# Editing a nanobody against a DUF1987 domain-containing protein

The nanobody covered a surface of strands and adjoining loops on a DUF1987 domain-containing protein from a Bacteroidota bacterium, where exposed hydrophobic side chains lay beside charged ones.

Target sequence: MKPLFLKESEVLPAISLNPEIHFFEIKGKSIASDGNLFYNQVLHWLEEYCQNPNNQTTFNFRLEFFNIYSSKMLLSIIYKLNNLKAAGHDVIINWYYKFDDDDMLEAGEDYAFMVDVPFIFIRESNLEDEVFSAIVND

Starting nanobody: QVQLVEYGGGSVQAGGYLRLSCVASGSTSGIRPMGWYRQAPGKERELVASISDERVTYYADSVKGRFTISRDNAKNTVYLQMNSLKPEDTAVYYCAALWVGDEEKIYWGQGTQVTVSS

Structure prediction before any mutation:
Amino acid sequence: MKPLFLKESEVLPAISLNPEIHFFEIKGKSIASDGNLFYNQVLHWLEEYCQNPNNQTTFNFRLEFFNIYSSKMLLSIIYKLNNLKAAGHDVIINWYYKFDDDDMLEAGEDYAFMVDVPFIFIRESNLEDEVFSAIVND
Amino acid sequence: QVQLVEYGGGSVQAGGYLRLSCVASGSTSGIRPMGWYRQAPGKERELVASISDERVTYYADSVKGRFTISRDNAKNTVYLQMNSLKPEDTAVYYCAALWVGDEEKIYWGQGTQVTVSS
Repeated sequence: MKPLFLKESEVLPAISLNPEIHFFEIKGKSIASDGNLFYNQVLHWLEEYCQNPNNQTTFNFRLEFFNIYSSKMLLSIIYKLNNLKAAGHDVIINWYYKFDDDDMLEAGEDYAFMVDVPFIFIRESNLEDEVFSAIVND
Repeated sequence: QVQLVEYGGGSVQAGGYLRLSCVASGSTSGIRPMGWYRQAPGKERELVASISDERVTYYADSVKGRFTISRDNAKNTVYLQMNSLKPEDTAVYYCAALWVGDEEKIYWGQGTQVTVSS
């Protein structure tokens, strides 16, 4: 199956979905008020992927923040992954959050409660270290 | 451009150990996952193990419990510790890196031979 790559913009995240190398990632900001064409590409790709998936899928959500519209589209993606798990495939969601972003952690925990797919919560400490180092040296 | 160079291949008897390393150079800031593939004669290339920049790992079923992938982001290096080697592990092992930025590219090393004799 061909990979899906959608470039990051100021209002929509980067998408990298590549079954051959077992890499599935949504990364960046999702603040568009109308991202239908963008998210529909992801959902259609996932529908096709689920017809002949890898035996194991690890899907990475690495979002800095997202709005209410995006929260609904993310839930749709998570439901497709839940259906993949329900069909008997091994599925894991990695949910990334910055060390001090309690809202992002809580959002991931809310999604995890709504589905049977296991979530792994990954705290991103490297961005804090870079920011702290720059402040100290100036 | 990214260049990948593999080290650590060789010959060993069954039950033995080898450690592969792969050093990335060039525009390495865009590298996301890195991994190891292998190709035995007359077979298709297969993914053995991969590791993300946040050290999230995947292993093929045939190597789970025997192989361990790890990564040193400061050195842009990925390692494959291969324990309890079997003759069926005999293959050319290739390092791969997925570069993600304005576009997506996969870079390959030249490969290193691993031979496991019975």

All structures and binding outcomes were predictions from modelled interfaces, not measurements. Each variant was made by editing the incumbent, the best binder so far. Numbering ran sequentially along each chain, not by an antibody scheme.

## Pro33Trp + Asp102Lys

Pro33 in CDR1 rested on target Phe23, and Asp102 in CDR3 formed a salt bridge with target Lys7. With both edits in place, predicted engagement was worse, and the starting design stayed. No reliable pose emerged; crowding by tryptophan or repulsion between lysines may have contributed.

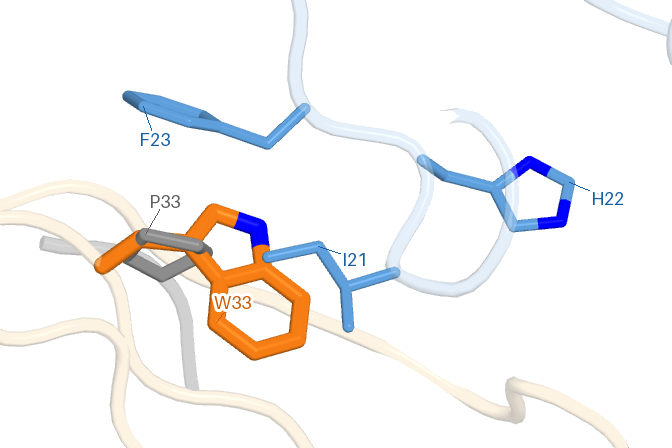
Pro33Trp beside target Ile21, His22 and Phe23, with the old side chain gray, the new one orange and target residues blue. Only one of the repeated predictions is pictured each time, with dashes for its possible hydrogen bonds; some don't hold up in repeat predictions, and the text doesn't count them.

## Ser50Arg

Ser50 in CDR2 had no consistent target contact. Arginine here strengthened predicted binding and was kept. It lay against target His22 and hydrogen-bonded to that residue's backbone and to target Thr58, suggesting that its length bridged a gap.

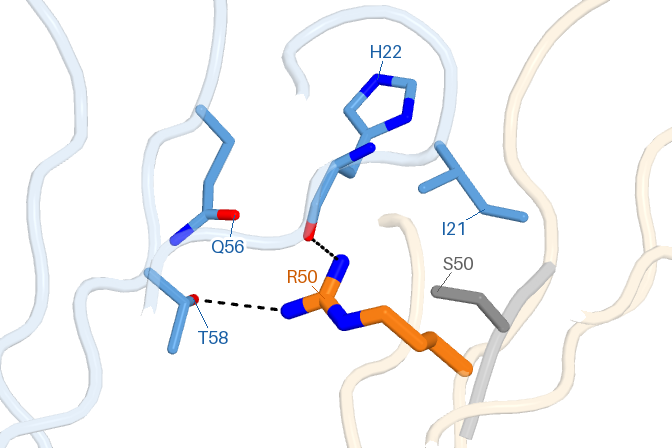
Ser50Arg with target Ile21, His22, Gln56 and Thr58.

## Glu54Leu + Val100Ile + Ile106Met

Glu54 in CDR2 paired with target Arg62 and touched Tyr96, but sat near the target's Glu124 and Glu130. In CDR3, Val100 met target Phe5, and Ile106 met target Asn18, Glu20 and Ile21. The computed binding call was a gain, and all three edits carried forward.

In a shifted pose, Leu54 lay against target Arg62 and Tyr96, Ile100 reached target Phe5 and Phe23, and Met106 kept only target Ile21. Relief of acid–acid repulsion plausibly helped, though no edit was isolated.

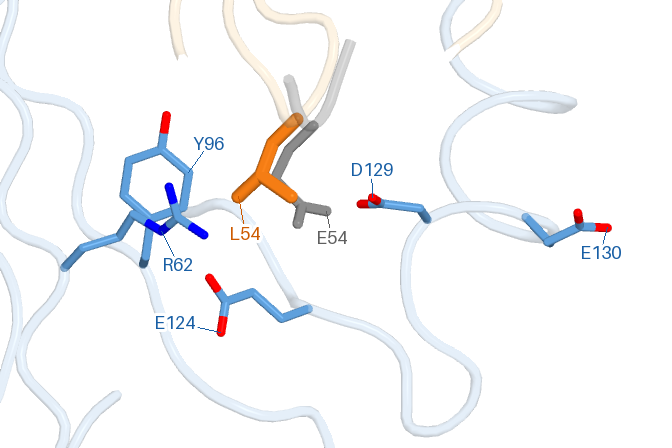
Glu54Leu with target Arg62, Tyr96, Glu124 and Glu130.

## Arg55Tyr + Glu104Ile

Arg55 in CDR2 had no lasting partner, while Glu104 in CDR3 touched target Phe5 and hydrogen-bonded to target Ser16. The predicted call: far worse, so the incumbent stayed. The variant could not be placed reliably, perhaps because isoleucine cannot supply that hydrogen bond.

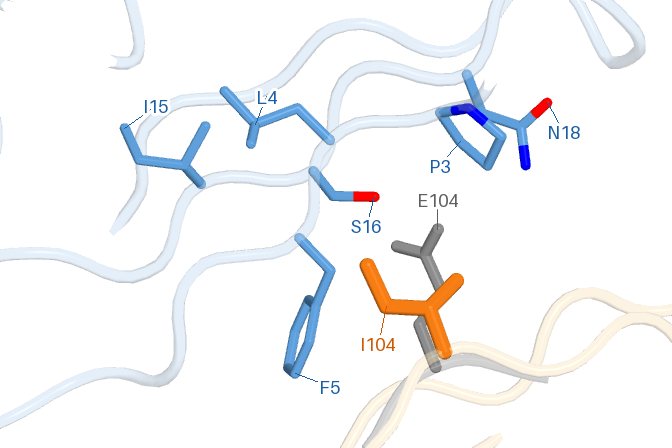
Glu104Ile, laid onto the earlier pose, near target Phe5, Ser16 and Asn18.

## Pro33Ser

Pro33 sat against target Phe23. Predicted affinity after the edit was sharply reduced, and proline stayed. Serine still met Phe23, but binder Tyr37 lost its hydrogen bond to the target's Glu20 backbone, and binder Arg50 left target Ile21. A hydroxyl may have suited this nonpolar spot poorly.

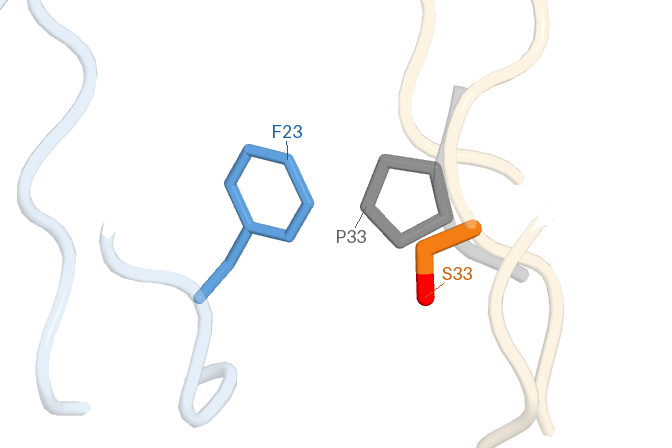
Pro33Ser beside target Phe23.

## Arg50Met + Arg55Lys

Arg50 touched target Ile21 and bonded to the target's His22 backbone; Arg55 had no stable contact. When this pair was tried, modelled binding rose, making it the incumbent. Met50 only grazed target Ile21 and His22, and Lys55 found no partner, so the contacts did not explain the gain.

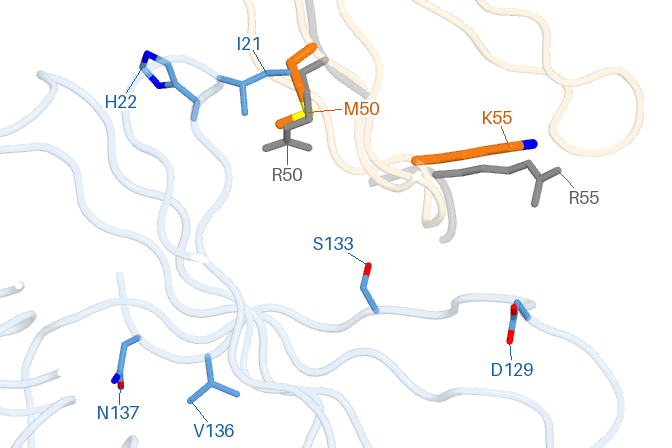
Arg50Met + Arg55Lys with target residues including Ile21, His22 and Asp129.

## Tyr59Val

Tyr59 in CDR2 brushed target Gln56. With valine in place, predicted engagement was worse, and the edit was dropped. Val59 made no regular contact, binder Pro33 lost target Ile21, and binder Asp53 came near the like-charged target Glu25. The cost may therefore have been indirect.

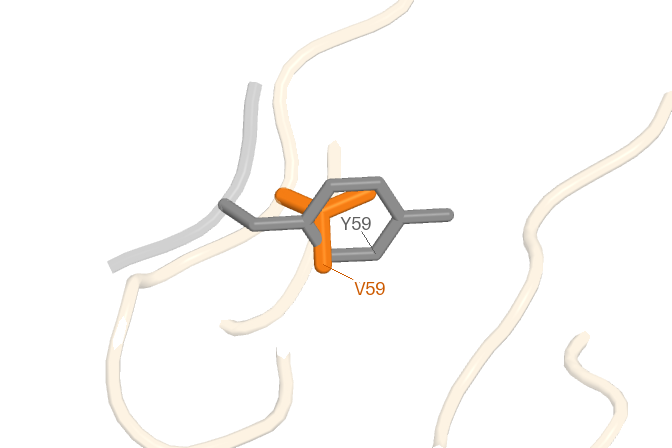
Tyr59Val, with no target residue close enough to draw.

## Arg32Leu + Leu98Val + Gly101Arg

Arg32 in CDR1 formed a salt bridge with target Glu25 and leaned on target Lys27. In CDR3, Leu98 skimmed the target around Ile21 and Phe23, and Gly101 skimmed target Phe5 and Lys7. These edits greatly weakened predicted binding and were discarded. No dependable pose remained; the lost bridge or a new positive charge near Lys7 could have mattered.

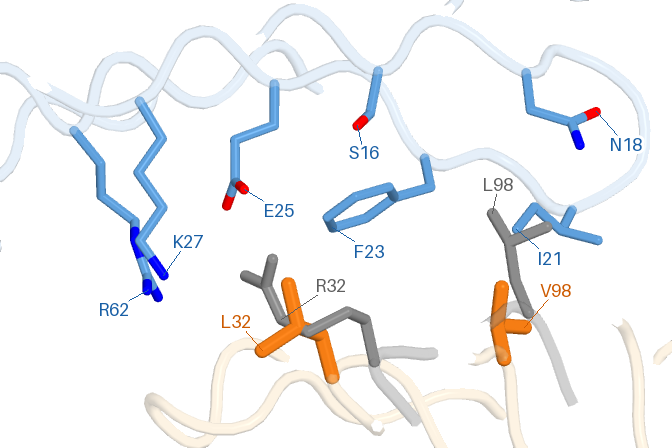
Arg32Leu + Leu98Val with target Ile21, Phe23, Glu25 and Lys27.

## Arg32Ser + Tyr59His + Glu103Leu

Arg32 paired with target Glu25, while Tyr59 and CDR3's Glu103 lightly touched target Gln56 and Phe5, respectively. The computed call was a loss, leaving the incumbent unchanged. Ser32 merely grazed target Phe23 and Glu25, His59 had no firm contact, and Leu103 remained marginal. The missing salt bridge was one possible cause.

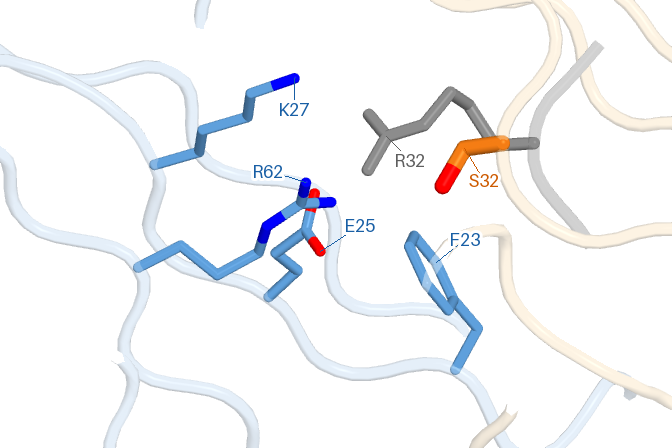
Arg32Ser with target Phe23, Glu25, Lys27 and Arg62.

## Pro33Ala + Met50Ser + Tyr58Gln

Pro33 contacted target Ile21 and Phe23, Met50 brushed target Ile21 and His22, and Tyr58 in CDR2 lay against target His22 and Gln56. The predicted call: better, and this became the incumbent.

Ala33 kept target Phe23, and the restored Ser50 had no steady partner. Gln58 hydrogen-bonded to the target's His22 backbone and Thr58, as binder Arg50 once had, while binder Tyr37 switched its bond to the target's Ile21 backbone. Satisfying those polar groups may have helped, but the edits were not separated.

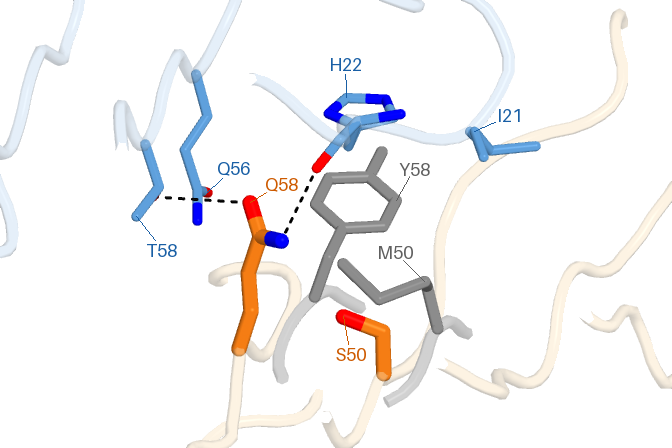
Tyr58Gln + Met50Ser with target Ile21, His22, Gln56 and Thr58.

## Tyr59Val + Glu104Pro

Tyr59 now made a backbone hydrogen bond to target Gln56, and Glu104 still engaged target Phe5 and Ser16. Expected affinity after the edits was greatly reduced, and neither was kept. No trustworthy pose formed. Proline may have distorted CDR3, though valine had already scored worse alone.

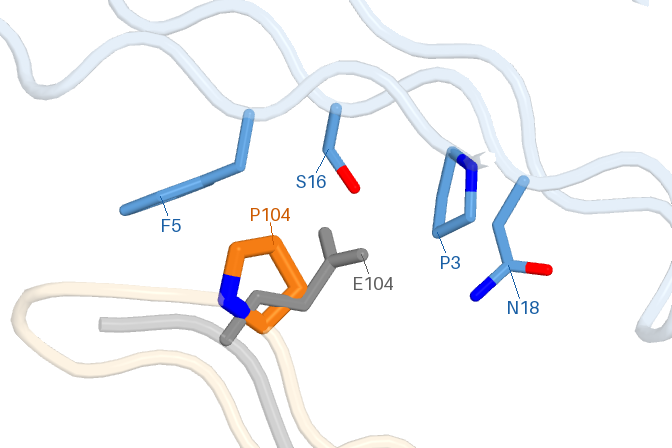
Glu104Pro, laid onto the earlier pose, near target Pro3, Phe5, Ser16 and Asn18.

## Arg32Asn + Asp53Glu + Leu54Thr

Arg32 paired with target Glu25, CDR2's Asp53 paired with target Arg62, and Leu54 covered target Arg62, Tyr96 and Glu124. When these edits were tried, modelled binding dropped steeply, and the incumbent stayed. Glu53 bridged to target Lys27 and Arg62, but Asn32 and Thr54 made only faint contact, suggesting that the added pairing could not offset the shorter side chains.

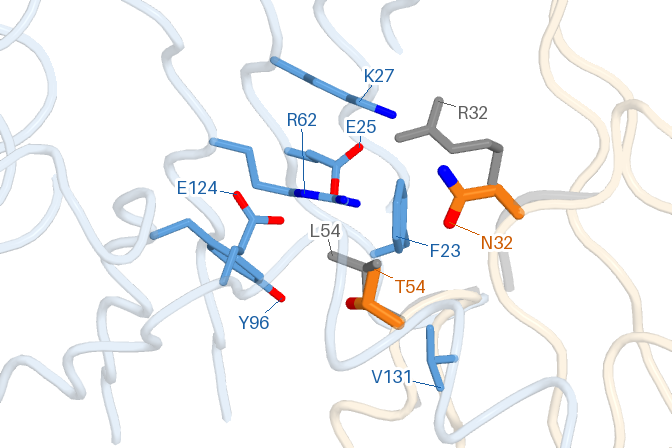
Leu54Thr + Arg32Asn with target Glu25, Arg62, Tyr96 and Glu124.

## Arg32Lys + Leu98Asp + Glu104Ile

Arg32 bridged to target Glu25, Leu98 rested on target Ile21 and Phe23, and Glu104 bonded to target Ser16. With the edits in place, predicted engagement was far worse, and they were dropped. The pose was unresolved. Putting a carboxylate against hydrophobic residues was probably costly, as losing the Ser16 bond may have been.

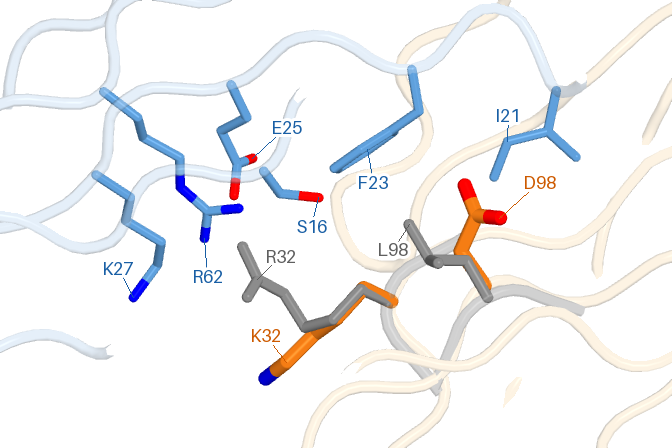
Leu98Asp + Arg32Lys, laid onto the earlier pose, near target Ile21, Phe23 and Glu25.

## Leu54Pro + Lys55Tyr + Val56Thr

In CDR2, Leu54 covered target Arg62, Tyr96 and Glu124, Lys55 had no regular partner, and Val56 met target Tyr96 and Ile122. These edits markedly weakened predicted binding and were discarded. The pose moved, Pro54 and Tyr55 held no contacts, and Thr56 only skimmed the surface. Lost nonpolar packing or an altered loop could have been responsible.

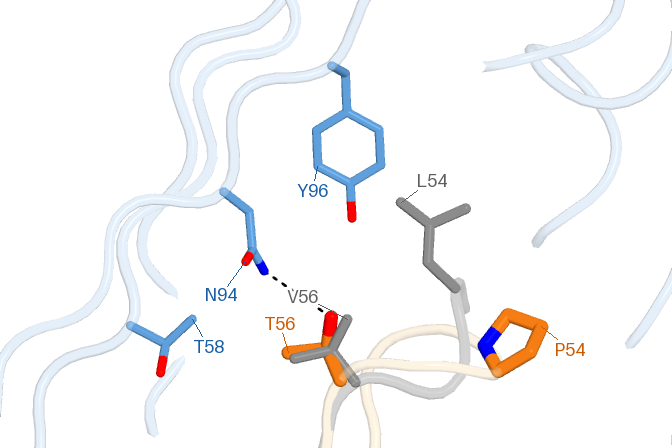
Leu54Pro + Val56Thr near target Thr58, Asn94 and Tyr96, with the old binder laid onto the new pose.

## Tyr59Asp

Tyr59 bonded through its backbone to target Gln56. The computed call was essentially no change, and tyrosine stayed. Asp59 kept the same bond, which presumably did not need the aromatic ring.

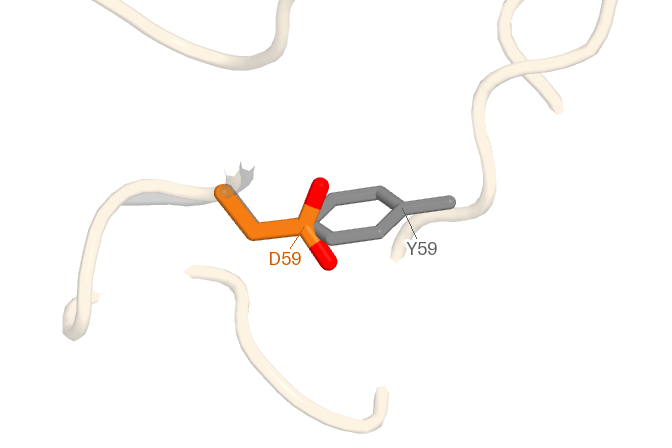
Tyr59Asp, with no target residue near enough to show.

## Asp53Leu + Tyr59Asn + Leu98Ile

Asp53 paired with target Arg62, Tyr59 bonded to target Gln56, and Leu98 touched target Ile21 and Phe23. The predicted call: far worse, so nothing carried forward. Without a credible pose, the lost charge and isoleucine's different branching remained only possible explanations.

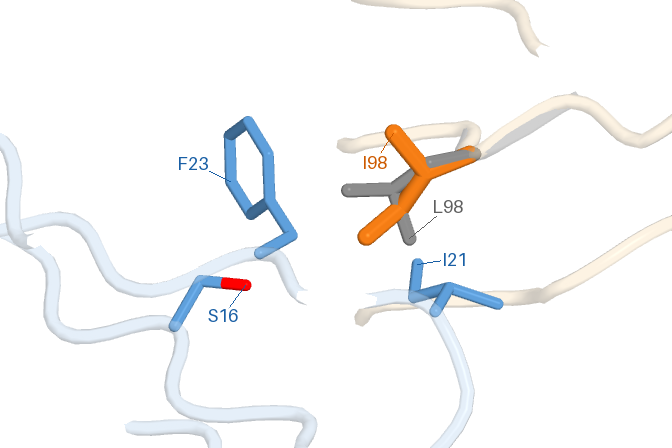
Leu98Ile, laid onto the earlier pose, near target Ser16, Ile21 and Phe23.

## Asp53Trp + Gln58His + Ile100Thr

Asp53 bridged to target Arg62, Gln58 bonded to target His22 and Thr58, and Ile100 met target Phe5. Predicted affinity afterwards was much reduced, and the incumbent stayed. In a shifted pose, Trp53 had no stable partner, His58 engaged His22 but not Thr58, and Thr100 retained Phe5. Losing the salt bridge may have contributed.

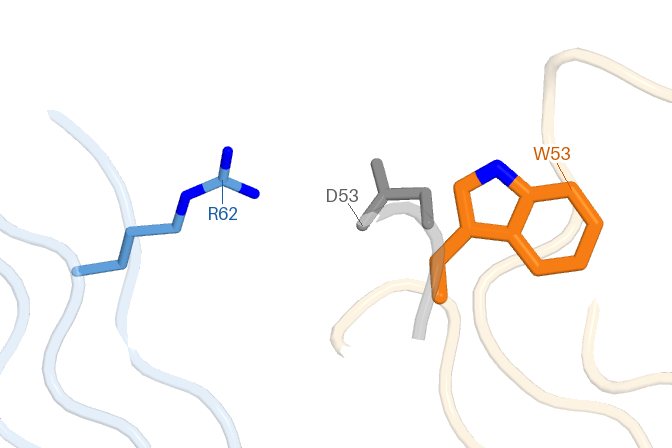
Asp53Trp beside target Arg62.

## Leu54Gly

Leu54 lay across target Arg62, Tyr96 and Glu124. When glycine was tried, modelled binding fell sharply, and leucine stayed. Gly54 scarcely reached Arg62, and binder Tyr59 lost its bond to target Gln56. This single edit suggested that leucine's bulk mattered, although glycine may also have loosened the loop.

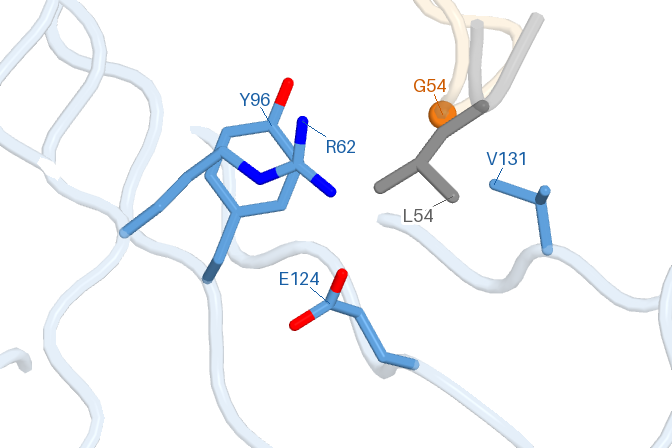
Leu54Gly with target Arg62, Tyr96, Glu124 and Val131.

## Pro33Ala + Glu54Leu + Arg55Lys + Tyr58Gln + Val100Ile + Ile106Met

The best design carried these net edits. It was predicted to bind far better than the start, with a confidently modelled interface.

Final nanobody: QVQLVEYGGGSVQAGGYLRLSCVASGSTSGIRAMGWYRQAPGKERELVASISDLKVTQYADSVKGRFTISRDNAKNTVYLQMNSLKPEDTAVYYCAALWIGDEEKMYWGQGTQVTVSS

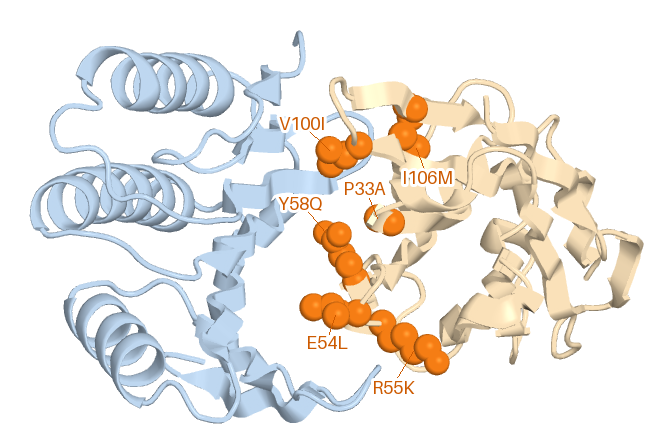
The final complex, with the target pale blue, the binder pale orange and side chains that differ from the start as orange spheres.

## What the predictions favored

The predictions favored nonpolar cover for target Phe5, Ile21 and Phe23, supplied by binder Ala33, Leu98, Ile100 and Met106, with framework Tyr37 and Trp108. Around target Tyr96, they favored aliphatic side chains at binder positions 54 and 56, with the clearest evidence for Leu54.

The preferred polar pairs were binder Arg32 with target Glu25, Asp53 with target Arg62, Asp102 with target Lys7, and Glu104 with target Ser16. Every variant that altered one fared worse, though always alongside other edits. Hydrogen bonds to the target's His22 backbone and Thr58 accompanied gains from either binder Arg50 or Gln58.

In the binder, single edits argued against serine at 33, glycine at 54 and valine at 59, although aspartate at 59 was tolerated. Combined edits argued more tentatively against bulk at 33, charge at 98 and proline at 54 or 104.